Mutations in a minibinder against a CarD family regulator

The target was a CarD family transcriptional regulator from Eubacteriaceae bacterium.

Target sequence: MYKVGEMVVHPLYGAGIINSITIDNMYELKLDSGRMVMSVPIDSAEQVGLRKVHTSAEINVLLDKIKADSREIDLNWSKRYKDNLEKIKSGKLLLVSQVVTDLIKIDRSKGLSTGEKKMLNNAKKILVSEVACVKELCEKDAEKLIYSIIKTN

Starting binder: MDEDYEAVRELYDEYVEKFNPLDALTEEDFRDIYDEAKEGGLSLEDIAEFFIDHVRLNAATDENGTRVRLE

This is the structural model for those sequences.
């Protein structure tokens, strides 16, 4: 399905590149700027949730949605916490971006709890890696871009 | 003695052993998260789910044959 050199996304670890395909029918992915190596059986790739990166146009639409975001942040801490976990687990980039947006806004307003910091780090890892990959930015610059477009109001 | 804390801790430790996560929670962070979630009104099942999800998000292996390592 995927070829060597193709950019793909793991739903939990973020964007990476198919580095090789082994004789044992495994994809070998490099993620996290080459710091992380992942082996995935080819036959399990769909079940694992591997996908191609979004196009540049799709990422630009996503970034516009982040910038224009006007959704209300739920004041019910426990409901918000559970909803954010479900969004991260969904593997859907728009939903992950909503977690990042909400938690950054909360952090700017009053700071994050320990659990919320871990949740933001997990969600941000996924979003930043794909934006960095598609926009050809280092992850530090992709992160700065994302923070710069999220408005308090 | 907080029996609910110990139950969630044992479950977390079991999953850490099974999935060998790349980045396990410190005891301090575990305690902080547990306490804040309980005070925030999460059920014990929801609290346990958070800790299990944290292990899974950082797992070195999974049930589909995936293996992950740092270089």
């Amino acid at each position: 399905m995927y070829k060597v050199g193709e950019m793909v996304v793991h739903p939990l670890y973020g964007a990476g590149i198919i580095n090789s395909i082994t004789i044992d029918n495994m994809y070998e992915l490099k993620l996290d700027s080459g710091r992380m190596v992942m082996s995935v059986p080819i036959d399990s790739a769909e079940q694992v949730g591997l996908r191609k990166v979004h196009t540049s146009a799709e990422i630009n639409v996503l970034l516009d949605k982040i910038k224009a975001d006007s959704r209300e942040i739920d004041l019910n801490w426990s409901k918000r916490y559970k909803d954010n976990l479900e969004k991260i687990k969904s593997g859907k980039l728009l939903l992950v971006s909503q977690v990042v947006t909400d938690l950054i806004k909360i952090d700017r307003s009053k700071g994050l709890s320990t659990g919320e910091k871990k949740m933001l780090n997990n969600a941000k890892k996924i979003l930043v890696s794909e934006v960095a990959c598609v926009k050809e930015l280092c992850e530090k610059d992709a992160e700065k871009l994302i923070y710069s477009i999220i408005k308090t109001n | 003695m907080d029996e609910d804390y110990e139950a969630v801790r044992e479950l977390y430790d079991e999953y850490v052993e099974k999935f060998n996560p790349l980045d396990a929670l410190t005891e301090e962070d575990f305690r902080d998260i547990y306490d804040e979630a309980k005070e925030g009104g999460l059920s014990l099942e929801d609290i346990a789910e958070f800790f299990i999800d944290h292990v899974r998000l950082n797992a070195a292996t999974d049930e589909n044959g995936t293996r992950v390592r740092l270089e």

All structures and binding effects described here were inferred by computation, not observed.

The first variant combined L25→M, D29→S and L57→I. Binder L25 had rested against target K118, D29 had touched target T114 and salt-bridged K118, and L57 had contacted target L12. Predicted binding was weaker than for the starting design, which was kept. M25 retained its contact, but S29 lost the salt bridge and I57 left target L12; either loss could have contributed.

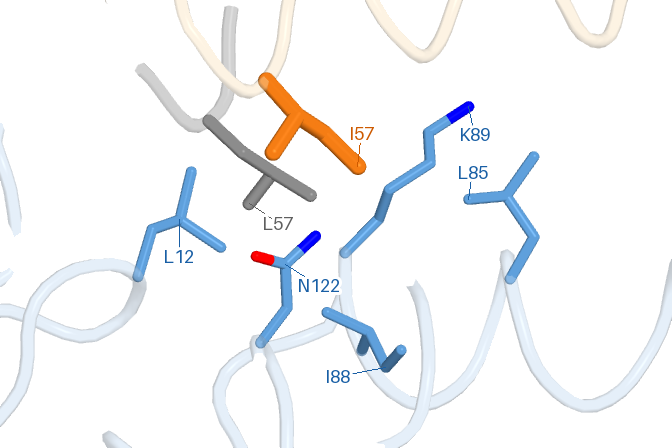
L57→I near target L12, L85, I88, K89 and N122, with the old side chain gray, the new one orange and target residues blue. Only one of the repeated predictions is pictured each time, with dashes for its possible hydrogen bonds; only those that persist from model to model count as bonds in the text.

N58→E replaced a third-helix residue with a backbone hydrogen bond to target Y13. The predicted effect was negative. The bond disappeared, suggesting that glutamate shifted the local fit.

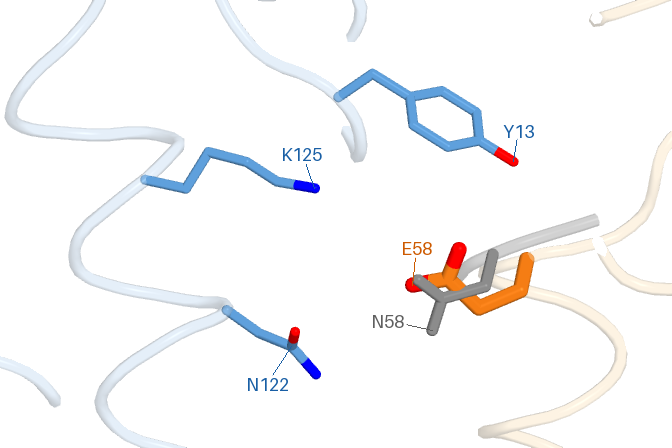
N58→E near target Y13, N122 and K125.

E36→S shortened a second-helix side chain that hydrogen-bonded to target S113 and the backbone of T114 and G115. Predicted binding was essentially unchanged. Serine made none of these bonds, so they apparently contributed little net strength.

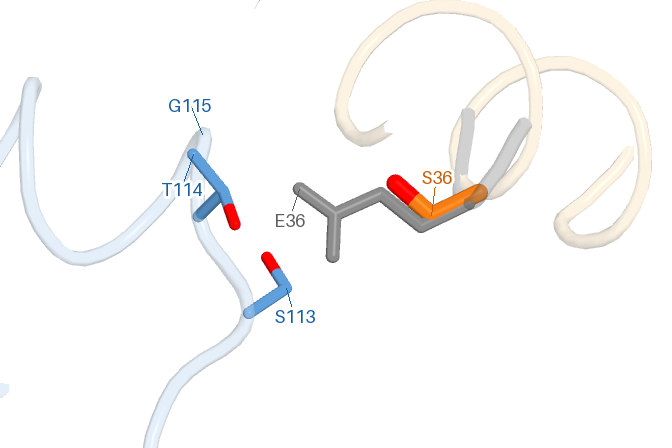
E36→S near target S113, T114 and G115.

E36→D altered the same hydrogen-bonding residue while preserving its charge. The predicted effect was neutral. Aspartate also lost the bonds, perhaps at little cost because water can satisfy exposed polar groups.

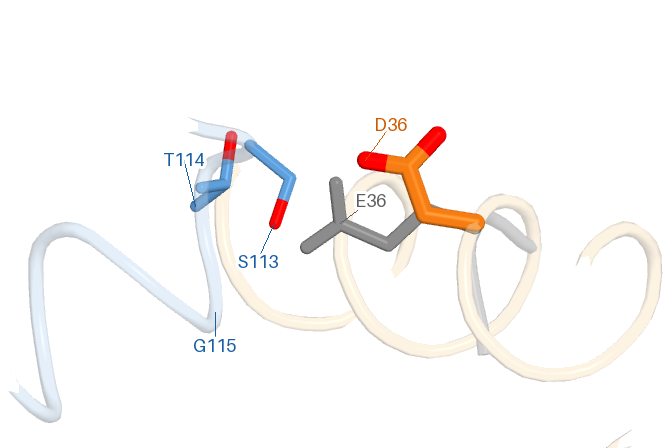
E36→D near target S113, T114 and G115.

L42→I was paired with R69→Y. Binder L42, in a loop, lay against target W77, S78, Y81 and K82, while R69, in the terminal strand, touched target V37 and bonded to its backbone. The pair was predicted to weaken binding. I42 lost target K82 and Y69 kept only the backbone bond, so poorer packing at either site may have been responsible.

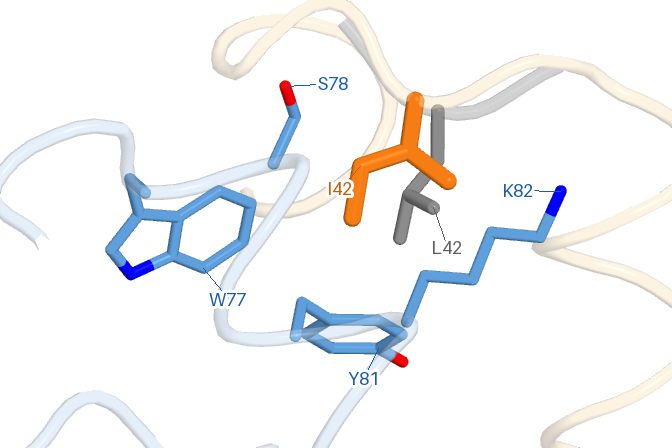
L42→I near target W77, S78, Y81 and K82.

The next variant carried D46→E, E49→K and E71→I. Binder D46 salt-bridged target K82, E49 salt-bridged target K89 near the like-charged E86, and E71 touched target V37 and bonded to the R35 backbone. Predicted binding stayed about the same. E46 kept its bridge and I71 added packing with target R35. K49 paired with target E86 but sat near K89, probably trading one attraction and repulsion for another.

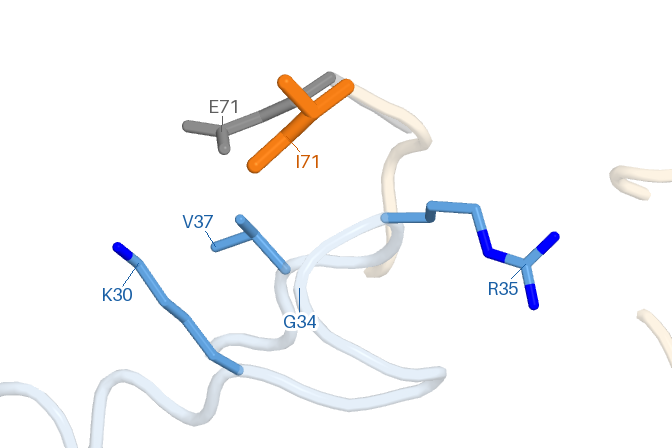
E71→I near target K30, G34, R35 and V37.

E49→S removed the binder's charge between target E86 and K89. No appreciable change in binding was predicted. Serine made no lasting contact, consistent with the original attraction and repulsion roughly cancelling.

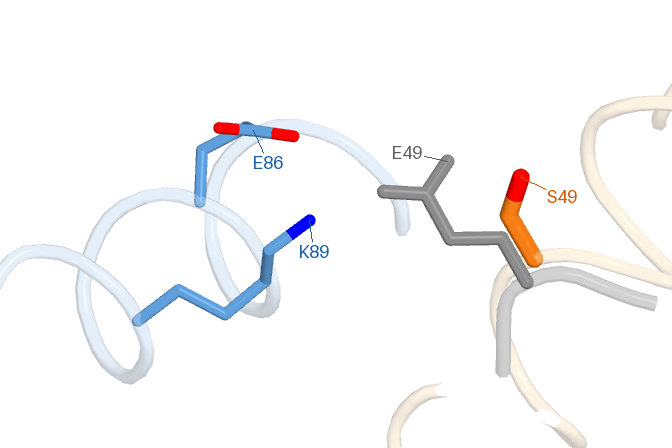
E49→S near target E86 and K89.

A37→Q, D53→E and R69→K came together. Binder A37 grazed target W77, D53 salt-bridged target K89, and R69 lay along target V37. The predicted effect was negative. Q37 gained packing with target W77 and Y81 and a hydrogen bond to Y81, and K69 kept its contacts. E53 reached target L85 but lost the salt bridge, a possible cause.

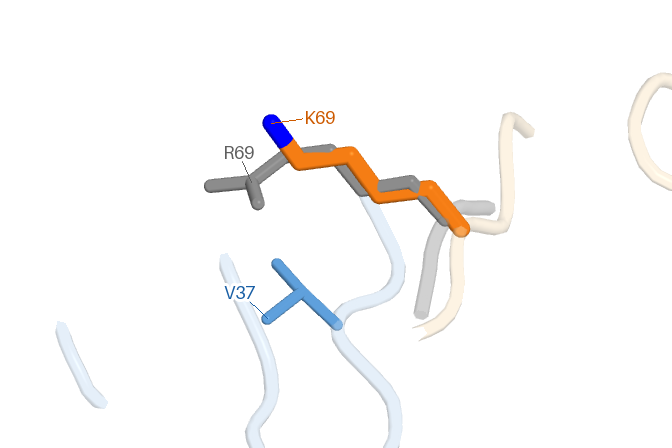
R69→K near target V37.

L25→K changed the binder loop residue resting on target K118. This was predicted to diminish binding. Lysine hardly reached K118, and binder D32 and L42 lost contacts with target T114 and K82, respectively. Repulsion between the lysines plausibly disturbed the fit.

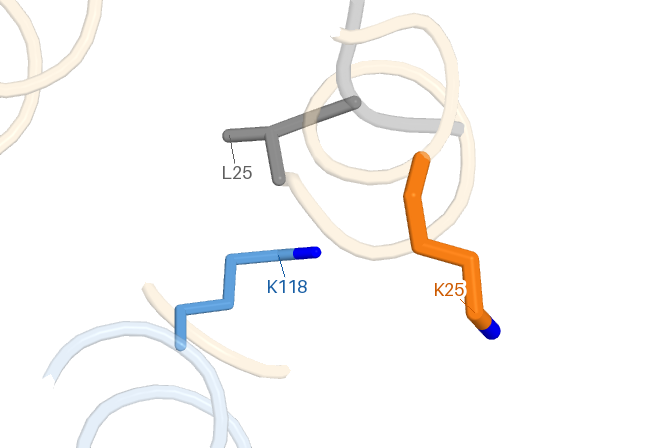
L25→K near target K118.

A60→W accompanied R69→V. Binder A60, in a loop, only brushed target Y13, whereas R69 packed against target V37. Predicted binding was weaker. Tryptophan gained nothing for its bulk, and valine kept the backbone bond without the packing. All the variants that replaced R69 were predicted to bind more weakly, although none changed it alone.

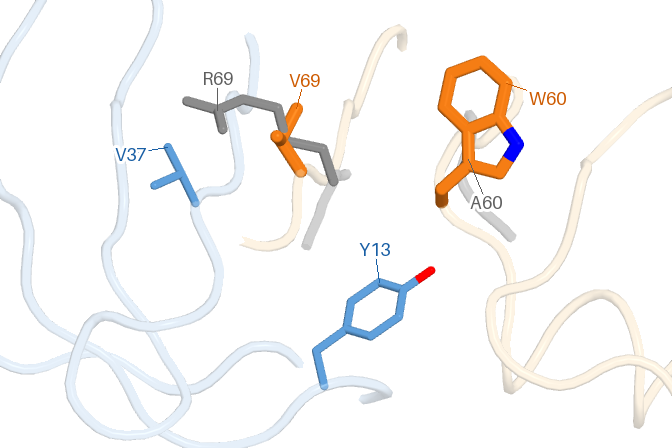
R69→V and A60→W near target Y13 and V37.

L70→M changed a strand residue lying against target M36. Predicted binding held roughly level. Methionine kept that contact and added target R35, suggesting that either hydrophobic side chain served.

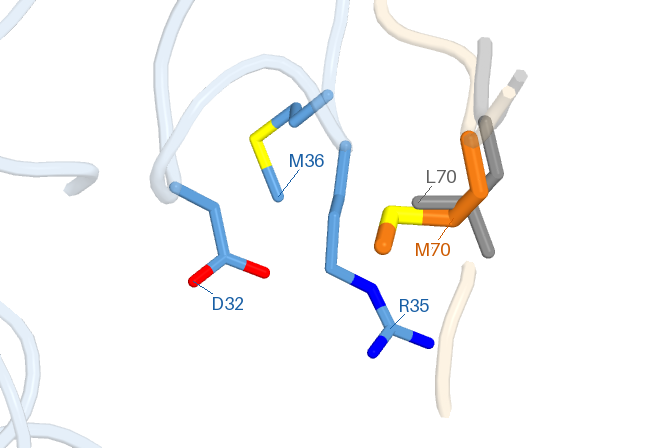
L70→M near target D32, R35 and M36.

Another variant combined K18→E, L57→Y and N64→S. Binder K18 had no consistent target contact, L57 touched target L12, and N64 touched target Q47 and V48 with a backbone hydrogen bond to S44. The combination was predicted to weaken binding. E18 stayed off the interface, Y57 kept target L12 and added a backbone hydrogen bond to Y13, and S64 retained only its S44 bond. The contacts did not single out a cause.

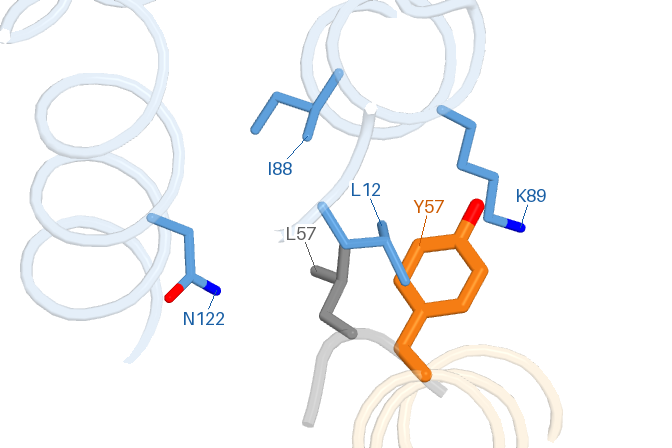
L57→Y near target L12, I88, K89 and N122.

L25→I, N64→S and E71→I altered the binder residues touching target K118, Q47 and V48, and V37, respectively. The predicted effect was negligible, and the starting design remained the best design so far. I25 and S64 lost packing, while I71 gained target R35 and binder F50 gained target G115. Either the lost contacts mattered little or the gains offset them.

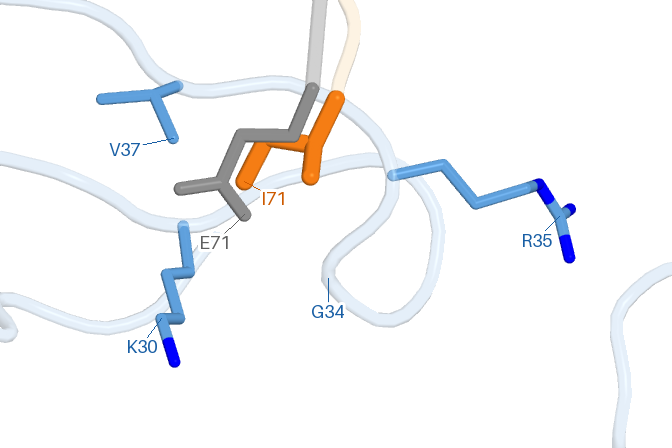
E71→I near target K30, G34, R35 and V37.

L57→F enlarged the third-helix residue that touched target L12. It was predicted to boost binding, and this became the best design so far. The ring kept L12 and reached target L85, I88, K89 and N122, probably filling a largely hydrophobic pocket. Isoleucine and tyrosine had not achieved this fit, perhaps for lack of reach and because of the polar hydroxyl, though both had come with other mutations.

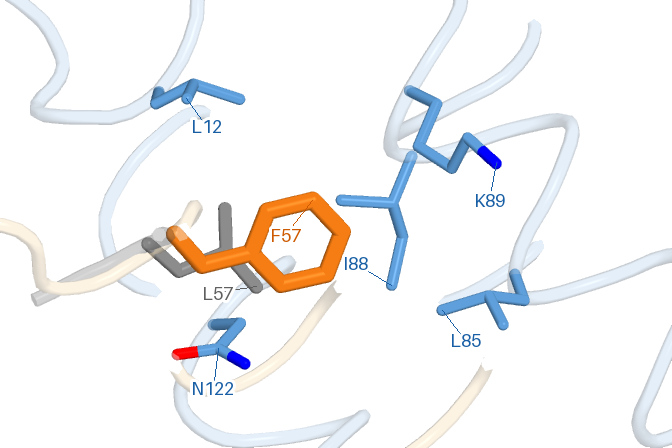
L57→F near target L12, L85, I88, K89 and N122.

A60→G and E71→Q were added to the F57 design. Binder A60 skimmed target Y13; E71 now salt-bridged target K30 besides contacting R35 and V37. Predicted binding was stronger, and both mutations were carried forward. G60 still scarcely met Y13, while Q71 gave up the salt bridge and packed against R35. That packing had brought no net gain in the I71 variants, so the contacts did not explain the result; glycine may have relaxed the loop.

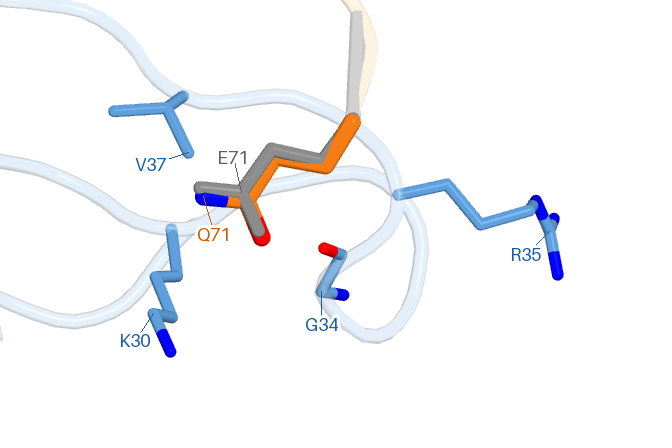
E71→Q near target K30, G34, R35 and V37.

D53→F, N58→E and V68→A followed. Binder D53 touched target L85 and salt-bridged K89, N58 had its backbone bond to target Y13, and V68 sat against target Y13, M36 and M38. The predicted effect was strongly negative. F53 took over target L85, I88 and K89 from binder F57, suggesting that the rings competed for one pocket. The salt bridge also vanished, and E58 and A68 lost their hold on target Y13.

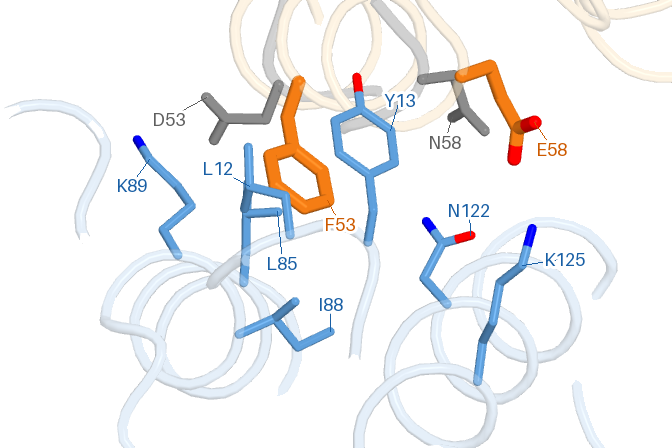
D53→F and N58→E near target L12, Y13, L85, I88, K89, N122 and K125.

A59→W was combined with Q71→Y. Binder A59, in a loop, had a backbone hydrogen bond to target Y13, and Q71 bonded to the target R35 backbone and touched V37. Predicted binding was much weaker. W59 leaned against Y13, but the Y13 bonds of both binder positions 58 and 59 disappeared. Y71 left R35 and V37, and F57 lost target L85 and K89. The added bulk probably displaced the binder.

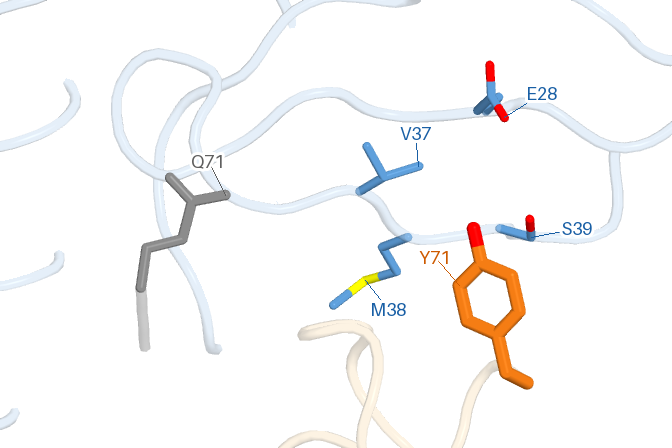
Q71→Y near target E28, V37, M38 and S39, with the old binder laid onto the new pose.

D46→E, H54→L and T61→V were made together. Binder D46 salt-bridged target K82, H54 lightly touched target K118 and N122, and T61 had no persistent target contact. The set was predicted to strengthen binding and was retained. The mutated residues' contacts were unchanged, but binder L22 gained target M36, E36 gained target W77, and N58 hydrogen-bonded to target N122, while N64 lost a bond to target Q47. The more hydrophobic residues may have reseated the binder, though no mutation was isolated.

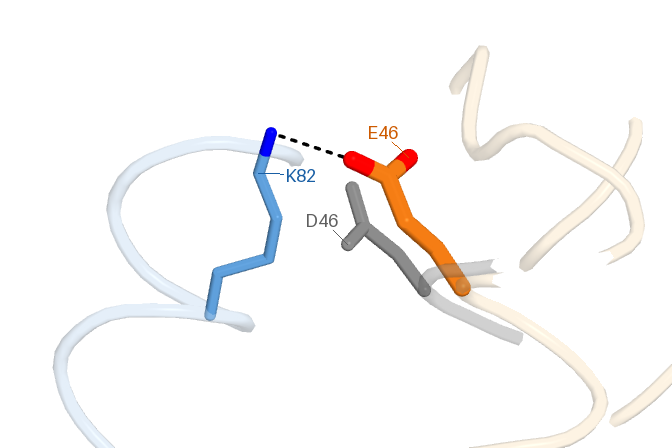
D46→E near target K82.

This was the best design overall, carrying D46→E, H54→L, L57→F, A60→G, T61→V and E71→Q. Its modelled interface was confident, and its predicted binding was far stronger than at the start.

Final binder: MDEDYEAVRELYDEYVEKFNPLDALTEEDFRDIYDEAKEGGLSLEEIAEFFIDLVRFNAGVDENGTRVRLQ

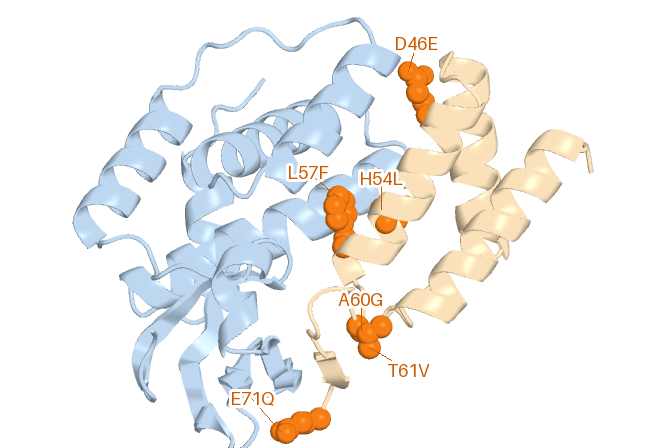
The final complex, with the target pale blue, the binder pale orange and side chains that differ from the start as orange spheres.

For this target, the predictions favored phenylalanine at binder position 57, against target L12, L85, I88, K89 and N122, the only gain traced to a single mutation. They favored keeping hydrophobic L42 and F50 on the target helix bearing Y81, and acidic residues facing target lysines: D29 at K118, aspartate or glutamate 46 at K82, and D53 at K89. Binder N58 and a small residue at 59 preserved the bonds to target Y13, while positions 67, 69 and 71 paired with the backbone of target S39, V37 and R35, supported by hydrophobic V68 and L70. Keeping R69 was favored, as were G60 with Q71 and the set of E46, L54 and V61. Binder positions 36 and 49 tolerated change. The predictions disfavored lysine at 25 and glutamate at 58 and, on the evidence of combined mutations, a competing ring at 53 or bulky aromatics at 59, 60 and 71.